# Fitting a minibinder to 5-hydroxyisourate hydrolase

A binder at this site faces mixed chemistry. Strands and loops place greasy leucines and prolines beside arginines, aspartates and small polar residues. Covering the greasy parts can pay, but any polar group buried along the way needs a new partner to replace water.

The target is 5-hydroxyisourate hydrolase from Pezizomycotina fungi, and the binder is a helical protein of 77 residues.

Target sequence: MSSNPPAKPPITCHVLDTTIGRPAANIPVTLTLYPSSSSSSTTSSSNLSFTATTNTDGRVTSWTPSTPFSSTTLAEAFAQAGDQRYALTFDTEAYFGERGIATFFPEVEVKFVVREGGKGEHYHVPVLLGPFGYTTYRGS

Starting binder: QSELERYLERIVRAAKSLLKIAKEQFDDPGEMAALLFQAFAEQAEEARREFDPENEEDERIARRYYRKMRRIYRESQ

The predicted pose of the binder on its target:
């Protein structure tokens, strides 16, 4: 039985560098799922972590579980009941450092909520990245 | 010619490139274009202050490029 990897995980992101007008490639990204505060939740009491690196288009299109001894995929974690709190953390300091640009931000972290009623949707998080300002929003 | 003008020309080229990416690769290119316009307008204002805030020519150059960015935004809608 061949593996059937997801072509599109439920959470993706895209980093665009506003200083050069190009995608920001090779940024390490961590996606964290925090424990639910719900008393009836089946959510783990510890964080789940997933890692990736932005590709040449500045996108993350697949995630690797990074919690020790866990094989839980993002798709499996995302399907759990209840509202979920996530954070995307972009390691942007090395990115600007390679270009000789000092940045105000040692990293960029974007927190968001996936509500129970929204589990059928895809969540895309674009980041328009500059060394002294960034903008993010929920894309499509 | 001036350092400010060369810098602002690079910003305009970056804005055009990213607006093209937004139009081709995002379902909401109008919202992305608005956010890009805001980000680039702020960068242009910061560049003007860094070169010489009391120089009237620098201020005139920055205002001209700000208007150009607004036109690019309108045309990207």
């Amino acid at each position: 039985m061949s593996s059937n990897p997801p072509a599109k995980p439920p959470i993706t992101c895209h980093v665009l560098d506003t200083t050069i007008g190009r995608p920001a490639a090779n940024i390490p990204v961590t996606l964290t799922l925090y424990p639910s505060s719900s008393s009836s939740s089946t959510t783990s009491s510890s964080n789940l972590s997933f890692t990736a690196t932005t590709n040449t288009d500045g996108r993350v299109t697949s995630w690797t579980p990074s919690t020790p001894f866990s094989s839980t995929t993002l798709a499996e974690a995302f399907a759990q009941a209840g509202d979920q709190r996530y954070a995307l953390t972009f390691d942007t300091e090395a990115y600007f450092g390679e270009r000789g640009i000092a940045t105000f931000f040692p990293e960029v972290e974007v927190k968001f909520v996936v509500r129970e009623g929204g589990k059928g949707e895809h969540y895309h998080v674009p980041v328009l990245l500059g060394p002294f300002g960034y903008t993010t929003y929920r894309g499509s | 010619q001036s350092e400010l003008e060369r810098y602002l020309e690079r910003i305009v080229r970056a804005a055009k490139s990213l607006l093209k990416i937004a139009k081709e690769q995002f379902d909401d290119p109008g919202e992305m274009a608005a956010l890009l316009f805001q980000a680039f307008a702020e960068q242009a204002e910061e560049a003007r202050r860094e070169f010489d805030p009391e120089n009237e020519e620098d201020e005139r150059i920055a205002r001209r490029y700000y208007r150009k960015m607004r036109r690019i935004y309108r045309e990207s809608q």

All structures and binding changes here are computed predictions, and none has been confirmed by measurement. Replacements are always in the binder, and each trial is compared with the reference, the best design so far. The first reference is the starting binder, which the model cannot place reliably on the target.

## Trial 1: I21H/L35F

Is I21H/L35F predicted to strengthen binding?

Result: No, predicted binding gets weaker. The binder's first helix trades Ile21 for a more polar histidine, and its second trades Leu35 for a bulkier phenylalanine. Neither design docks convincingly, so contacts cannot explain the drop.

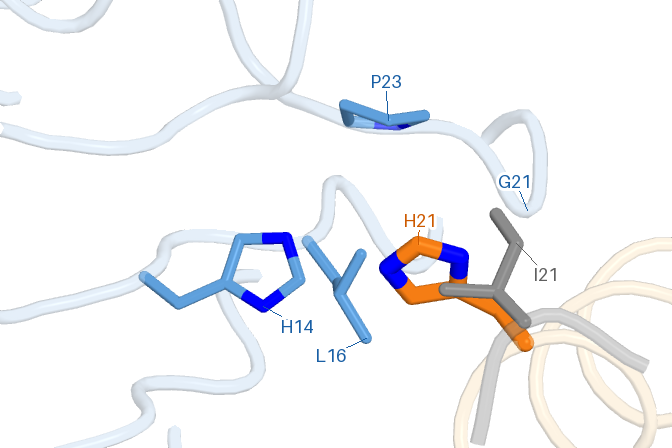
I21H near target His14, Leu16 and Pro23, with the old side chain gray, the new one orange and target residues blue. The close-ups each come from a single predicted structure, whose polar contacts are dashed; a bond that most other predictions lack is treated as absent in the text.

## Trial 2: I21K/F26Y

Does I21K/F26Y weaken or strengthen the modelled association?

Result: It weakens it. Binder position 21 gains a positive charge and loop residue Phe26 gains a hydroxyl. Both make greasy side chains costlier to bury, a possible reason, though the pose remains uncertain.

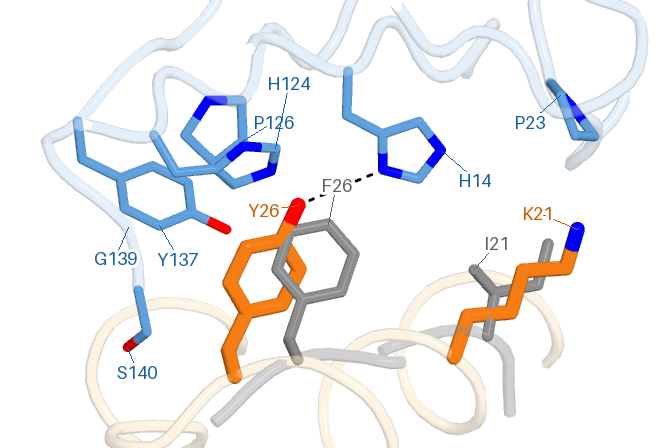
I21K and F26Y with target His14, Pro23, Pro126 and Tyr137.

## Trial 3: L18M/F26L

Does L18M/F26L enhance predicted binding?

Result: No, it reduces it. Both binder positions stay hydrophobic, but the first helix gets a more flexible chain and the loop loses a ring. There is no dependable pose to show which matters.

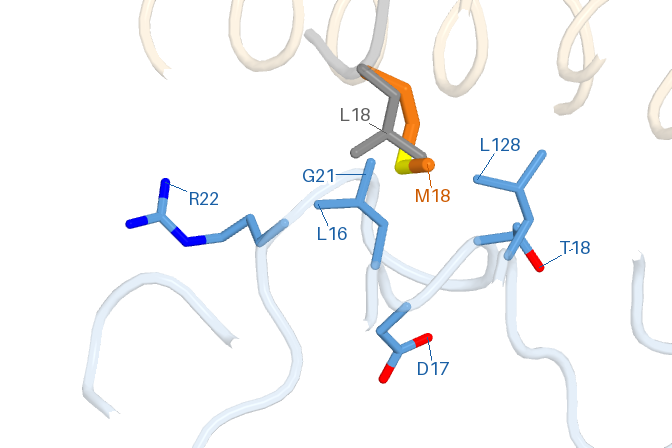
L18M with target Leu16, Thr18, Gly21 and Arg22.

## Trial 4: D28E/L35F

Does D28E/L35F gain or lose predicted affinity?

Result: Neither; predicted affinity is about the same. The binder's loop keeps its negative charge on a longer chain, and the second helix gains a ring. Placement is still unresolved, and the starting binder remains the reference.

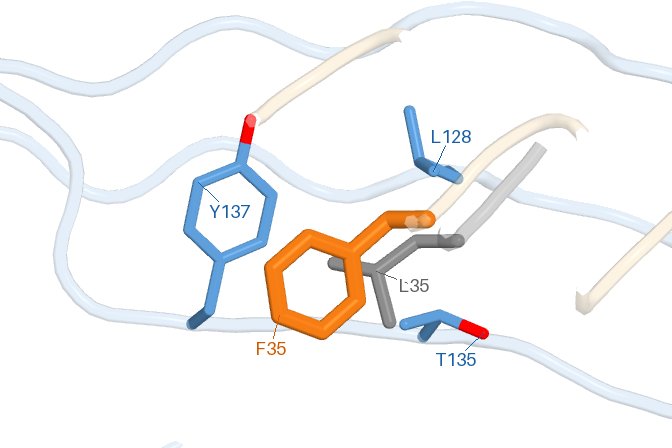
L35F with target Leu128, Thr135 and Tyr137.

## Trial 5: Q25H/A34R

Is Q25H/A34R worth making?

Result: Probably not; binding is predicted to fall. Histidine replaces a flexible amide in the binder's first helix, and arginine adds bulk and charge to the second. With no settled pose, the cause is unclear.

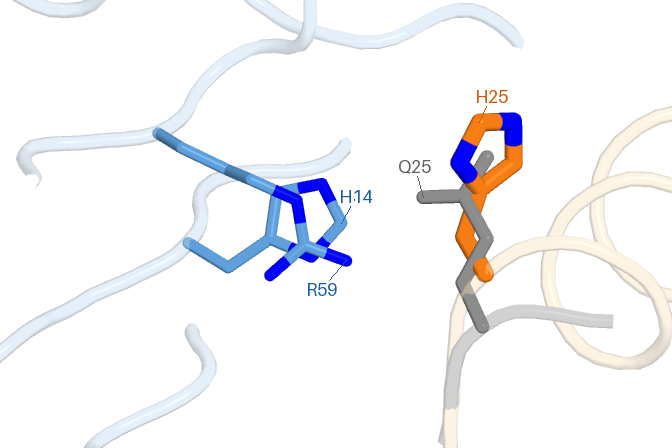
Q25H with target His14 and Arg59.

## Trial 6: D28L/Q43E

Should we expect D28L/Q43E to strengthen binding?

Result: No, modelled binding gets weaker. A negative charge leaves the binder's loop and another appears in its second helix. The complex stays too uncertain to interpret.

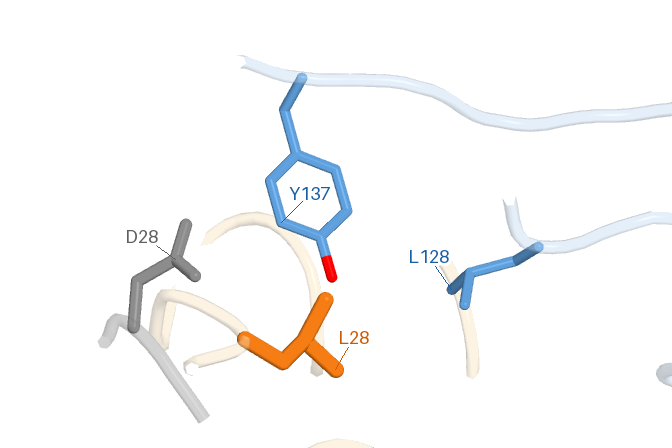
D28L with target Leu128 and Tyr137, the old binder overlaid on the new pose.

## Trial 7: E31L/Q43F

Does E31L/Q43F weaken or strengthen the predicted association?

Result: It weakens it. Two polar residues in the binder's second helix turn hydrophobic, yet no trustworthy pose appears. Extra grease presumably helps only where it meets a matching surface.

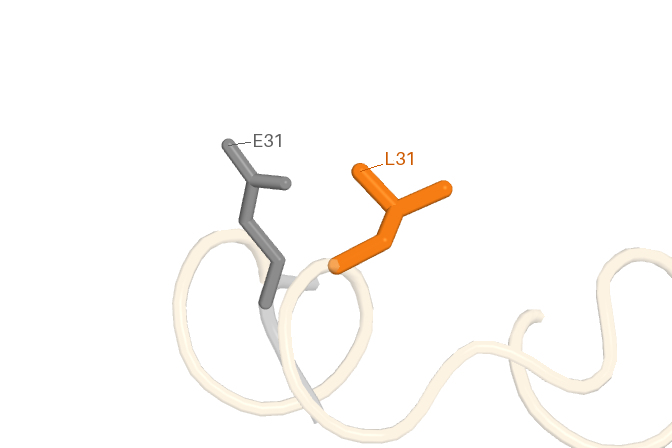
E31L, with the old binder overlaid on the new pose and no target residue close enough to draw.

## Trial 8: A14N/E46H

Does A14N/E46H enhance computed binding?

Result: Yes, it enhances it, and the binder now takes a well-defined position. In its first helix, Asn14 hydrogen-bonds to the backbone of target Thr18 and Thr19 and rests against target Ile20 and Gly21. In its second, His46 touches target Phe132.

An amide can satisfy exposed backbone groups as alanine's methyl cannot, so Asn14 plausibly anchors the helix. Still, the two replacements arrive together and share the credit. This variant becomes the reference.

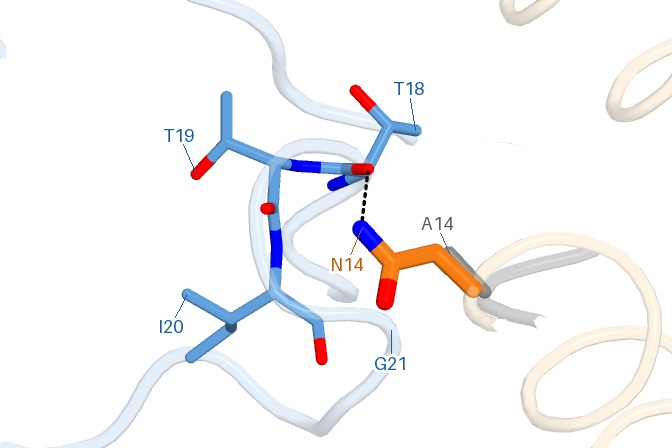
A14N with target Thr18, Thr19, Ile20 and Gly21.

## Trial 9: R10Y/Q43Y

Does R10Y/Q43Y gain or lose affinity in the model?

Result: It loses a great deal of predicted affinity. In the reference, binder Arg10 has no consistent partner on the target, while binder Gln43 hydrogen-bonds to target Thr18. With tyrosine at both positions, the pose becomes unreliable. The large rings may be hard to accommodate.

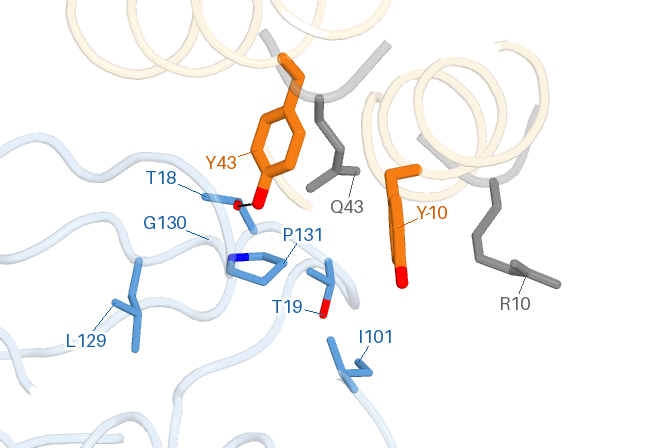
R10Y and Q43Y with target Thr18, Thr19, Leu129 and Pro131.

## Trial 10: S17T/Q43H

Is S17T/Q43H worth a try?

Result: Probably not; a fall in binding is predicted. Binder Ser17 sits against target Gly21 and hydrogen-bonds to its backbone, while binder Gln43 bonds to target Thr18. The variant has no clear pose. Threonine's extra methyl might crowd the close approach to glycine, or histidine might fit less well than glutamine.

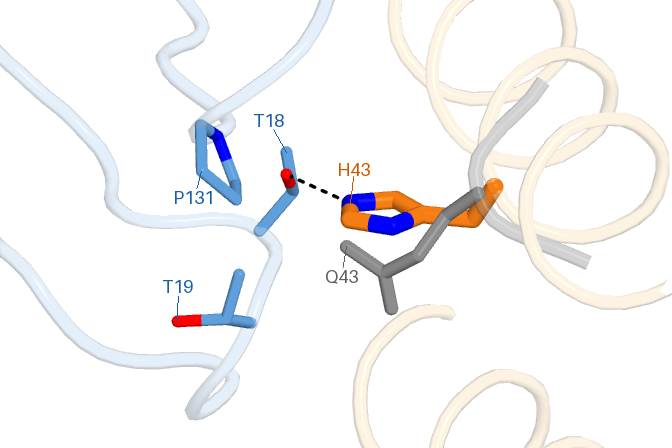
Q43H with target Thr18, Thr19 and Pro131.

## Trial 11: L36I/A44M

Is L36I/A44M predicted to strengthen binding?

Result: Yes, predicted binding gets much stronger. Both replacements lie in the binder's second helix. Ile36 meets target Leu128, as leucine did, and Met44 makes no lasting target contact, just like alanine before it. Binder Gln43 even loses its hydrogen bond to target Thr18, so that bond looks dispensable.

The contacts do not explain this gain. Isoleucine may fit more snugly, or methionine may steady the binder's own fold. Both carry forward into the new reference.

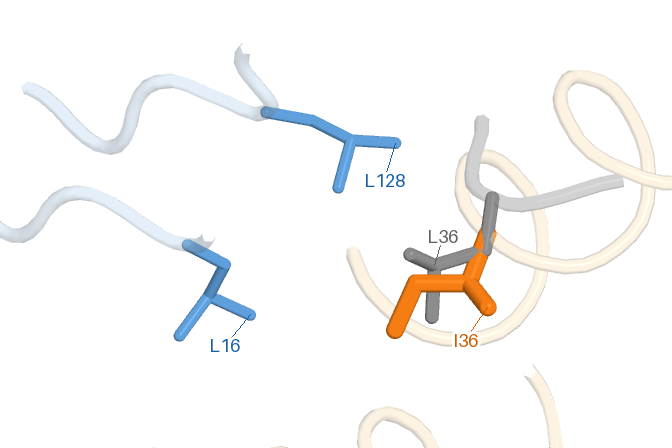
L36I with target Leu16 and Leu128.

## Trial 12: Q25I/A39L

Does Q25I/A39L weaken or strengthen the computed association?

Result: It weakens it sharply. Binder Gln25 makes a backbone hydrogen bond with target Arg59, whereas Ile25 leans on target His14 instead. Binder Ala39 only grazes target Leu128. Leu39 presses against it, and binder Met32 shifts from that leucine to target Pro126.

The lost polar link may be costly, or the larger residue at 39 may displace a better-fitting neighbor.

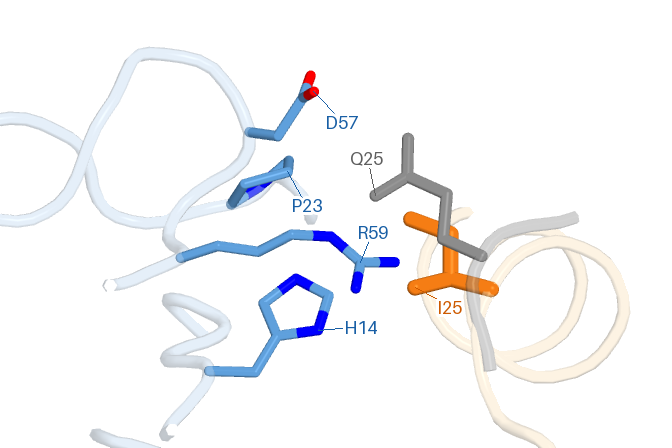
Q25I with target His14, Pro23, Asp57 and Arg59.

## Trial 13: F26Y/F40M

Does F26Y/F40M enhance predicted binding?

Result: No, predicted binding is essentially unaltered. Binder Phe26 lies against target His14, Leu16 and Pro126, while Tyr26 contacts and hydrogen-bonds to target His14 and His124. Binder Met40 covers target Thr18, as phenylalanine did.

Elsewhere, binder Gln43 regains its bond to target Thr18, binder Met32 reaches target Pro126, and binder Gln25 swaps its backbone bond with target Arg59 for another hydrogen bond to that residue. But binder Ser17 loses its bond to target Gly21, and binder Leu18 leaves target Arg22. Gains and losses seem to cancel, and the reference stays.

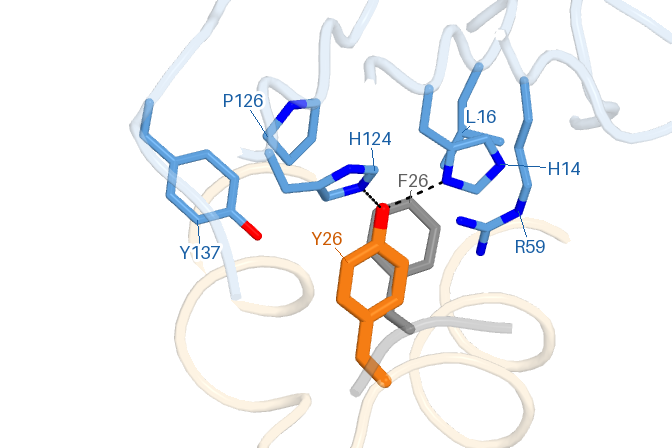
F26Y with target His14, Leu16, His124 and Pro126.

## Trial 14: I21L/L35N

Does I21L/L35N gain or lose modelled affinity?

Result: It loses heavily. Binder Ile21 contacts target Arg22 and Pro23, while Leu21 contacts target Leu16 and Pro23. Binder Asn35 keeps leucine's neighbors, target Thr135 and Tyr137, but forms no hydrogen bond with them, and covering an unpaired amide could be expensive.

Binder Ser17 also loses its bond to target Gly21. New contacts from binder Met32 to target Pro126 and binder Gln43 to target Thr18 apparently fail to compensate.

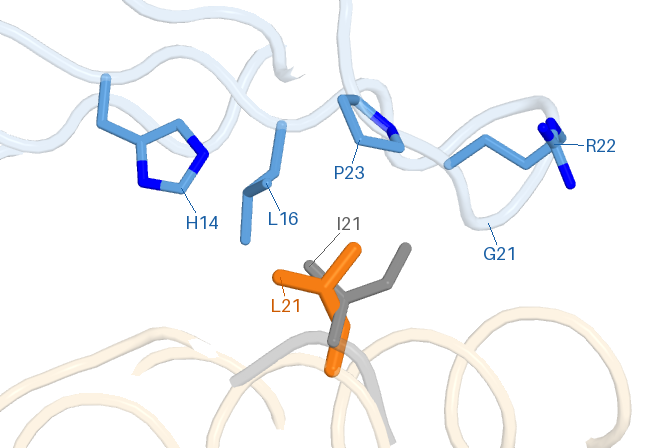
I21L with target Leu16, Arg22 and Pro23.

## Trial 15: I21D/D27T

Is I21D/D27T worth making?

Result: Probably not; binding is predicted to fall steeply. Binder Ile21 rests on target Arg22 and Pro23, and binder Asp27 touches target Ser140. The variant cannot be placed with confidence. An acid beside arginine sounds attractive, but position 21 may need a nonpolar shape more. The loop replacement could also contribute.

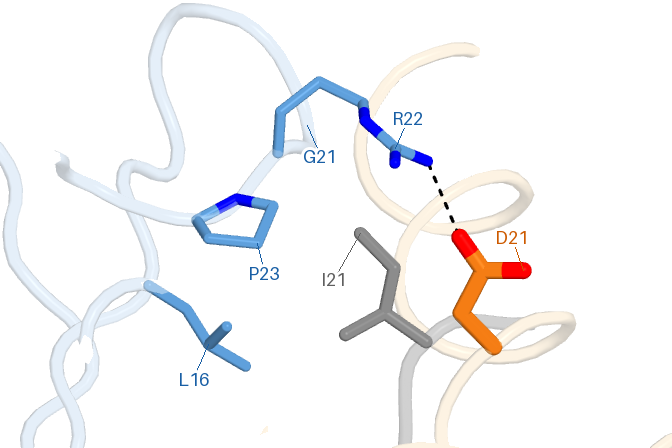
I21D with target Leu16, Gly21, Arg22 and Pro23.

## Trial 16: L18P/F26R

Should we expect L18P/F26R to strengthen binding?

Result: No, predicted binding gets much weaker. Binder Leu18 spans target Leu16, Thr18, Gly21 and Arg22, while binder Phe26 covers target His14, Leu16 and Pro126. The variant loses its defined pose. Proline probably disrupts the first helix, and arginine brings charge to a largely nonpolar patch.

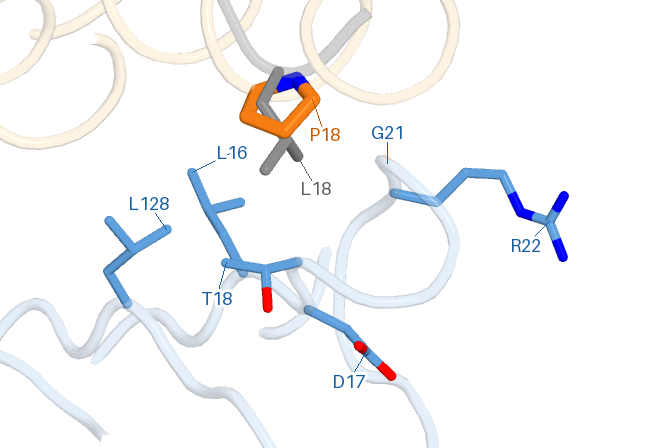
L18P with target Leu16, Thr18, Gly21 and Arg22, the variant overlaid on the earlier design's pose.

## Trial 17: F26Y/D27G

Does F26Y/D27G weaken or strengthen the modelled association?

Result: It weakens it. Binder Tyr26 keeps target His14 and Pro126 and adds a hydrogen bond to the histidine, but gives up target Leu16. Binder Gly27 lacks aspartate's contact with target Ser140. Binder Gln25 and Met32 adjust as in trial 13.

Since tyrosine also appears in that neutral pair, a loop loosened by glycine is a reasonable suspect, though it is never tested alone.

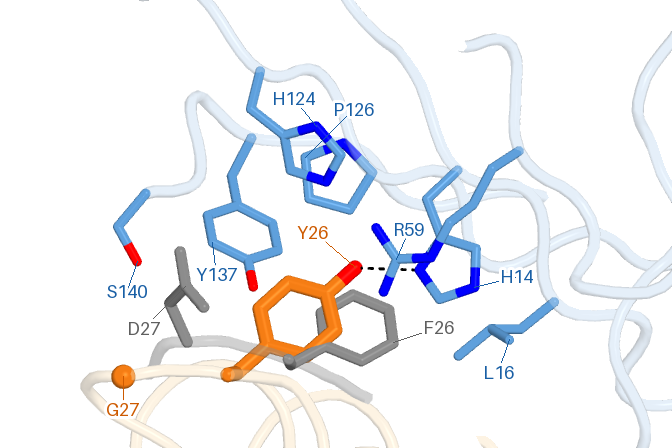
F26Y and D27G with target His14, Leu16, Pro126 and Ser140.

## What this target wants

The best design is the trial 11 variant, carrying A14N/L36I/A44M/E46H. It has a confidently modelled interface and is predicted to bind far better than the starting binder.

Final binder: QSELERYLERIVRNAKSLLKIAKEQFDDPGEMAALIFQAFAEQMEHARREFDPENEEDERIARRYYRKMRRIYRESQ

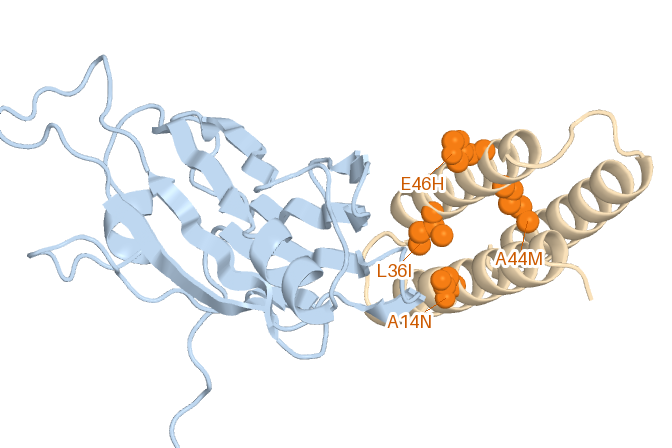
The final complex, with the target pale blue, the binder pale orange and side chains that differ from the start as orange spheres.

Along the binder's first helix, the predictions favor compact polar side chains that bond to target backbone: Asn14 to target Thr18 and Thr19, and Ser17 to target Gly21. Nonpolar Leu18 and Ile21 then cover the target strand from Leu16 to Pro23, and Gln25 links to target Arg59.

In the binder's loop, they favor an aromatic ring at 26 over target His14, Leu16 and Pro126, with Asp27 beside target Ser140.

From the second helix, they favor mostly hydrophobic cover. Binder Met32, Leu35 and Ile36 together meet target Leu16, Leu128, Thr135 and Tyr137, with binder Glu31 also against that tyrosine and binder Phe40 on target Thr18. Binder Met44 and His46 come from improving pairs but make no steady target contact in the final model.

Because every replacement is tested in a pair, the cautions are inferences. The predictions disfavor charge at binder positions 21 and 26, proline at 18, glycine at 27, a polar residue at 35, added bulk at 39 and rings at 43. They also give no reason to chase extra hydrogen bonds at the expense of the existing fit.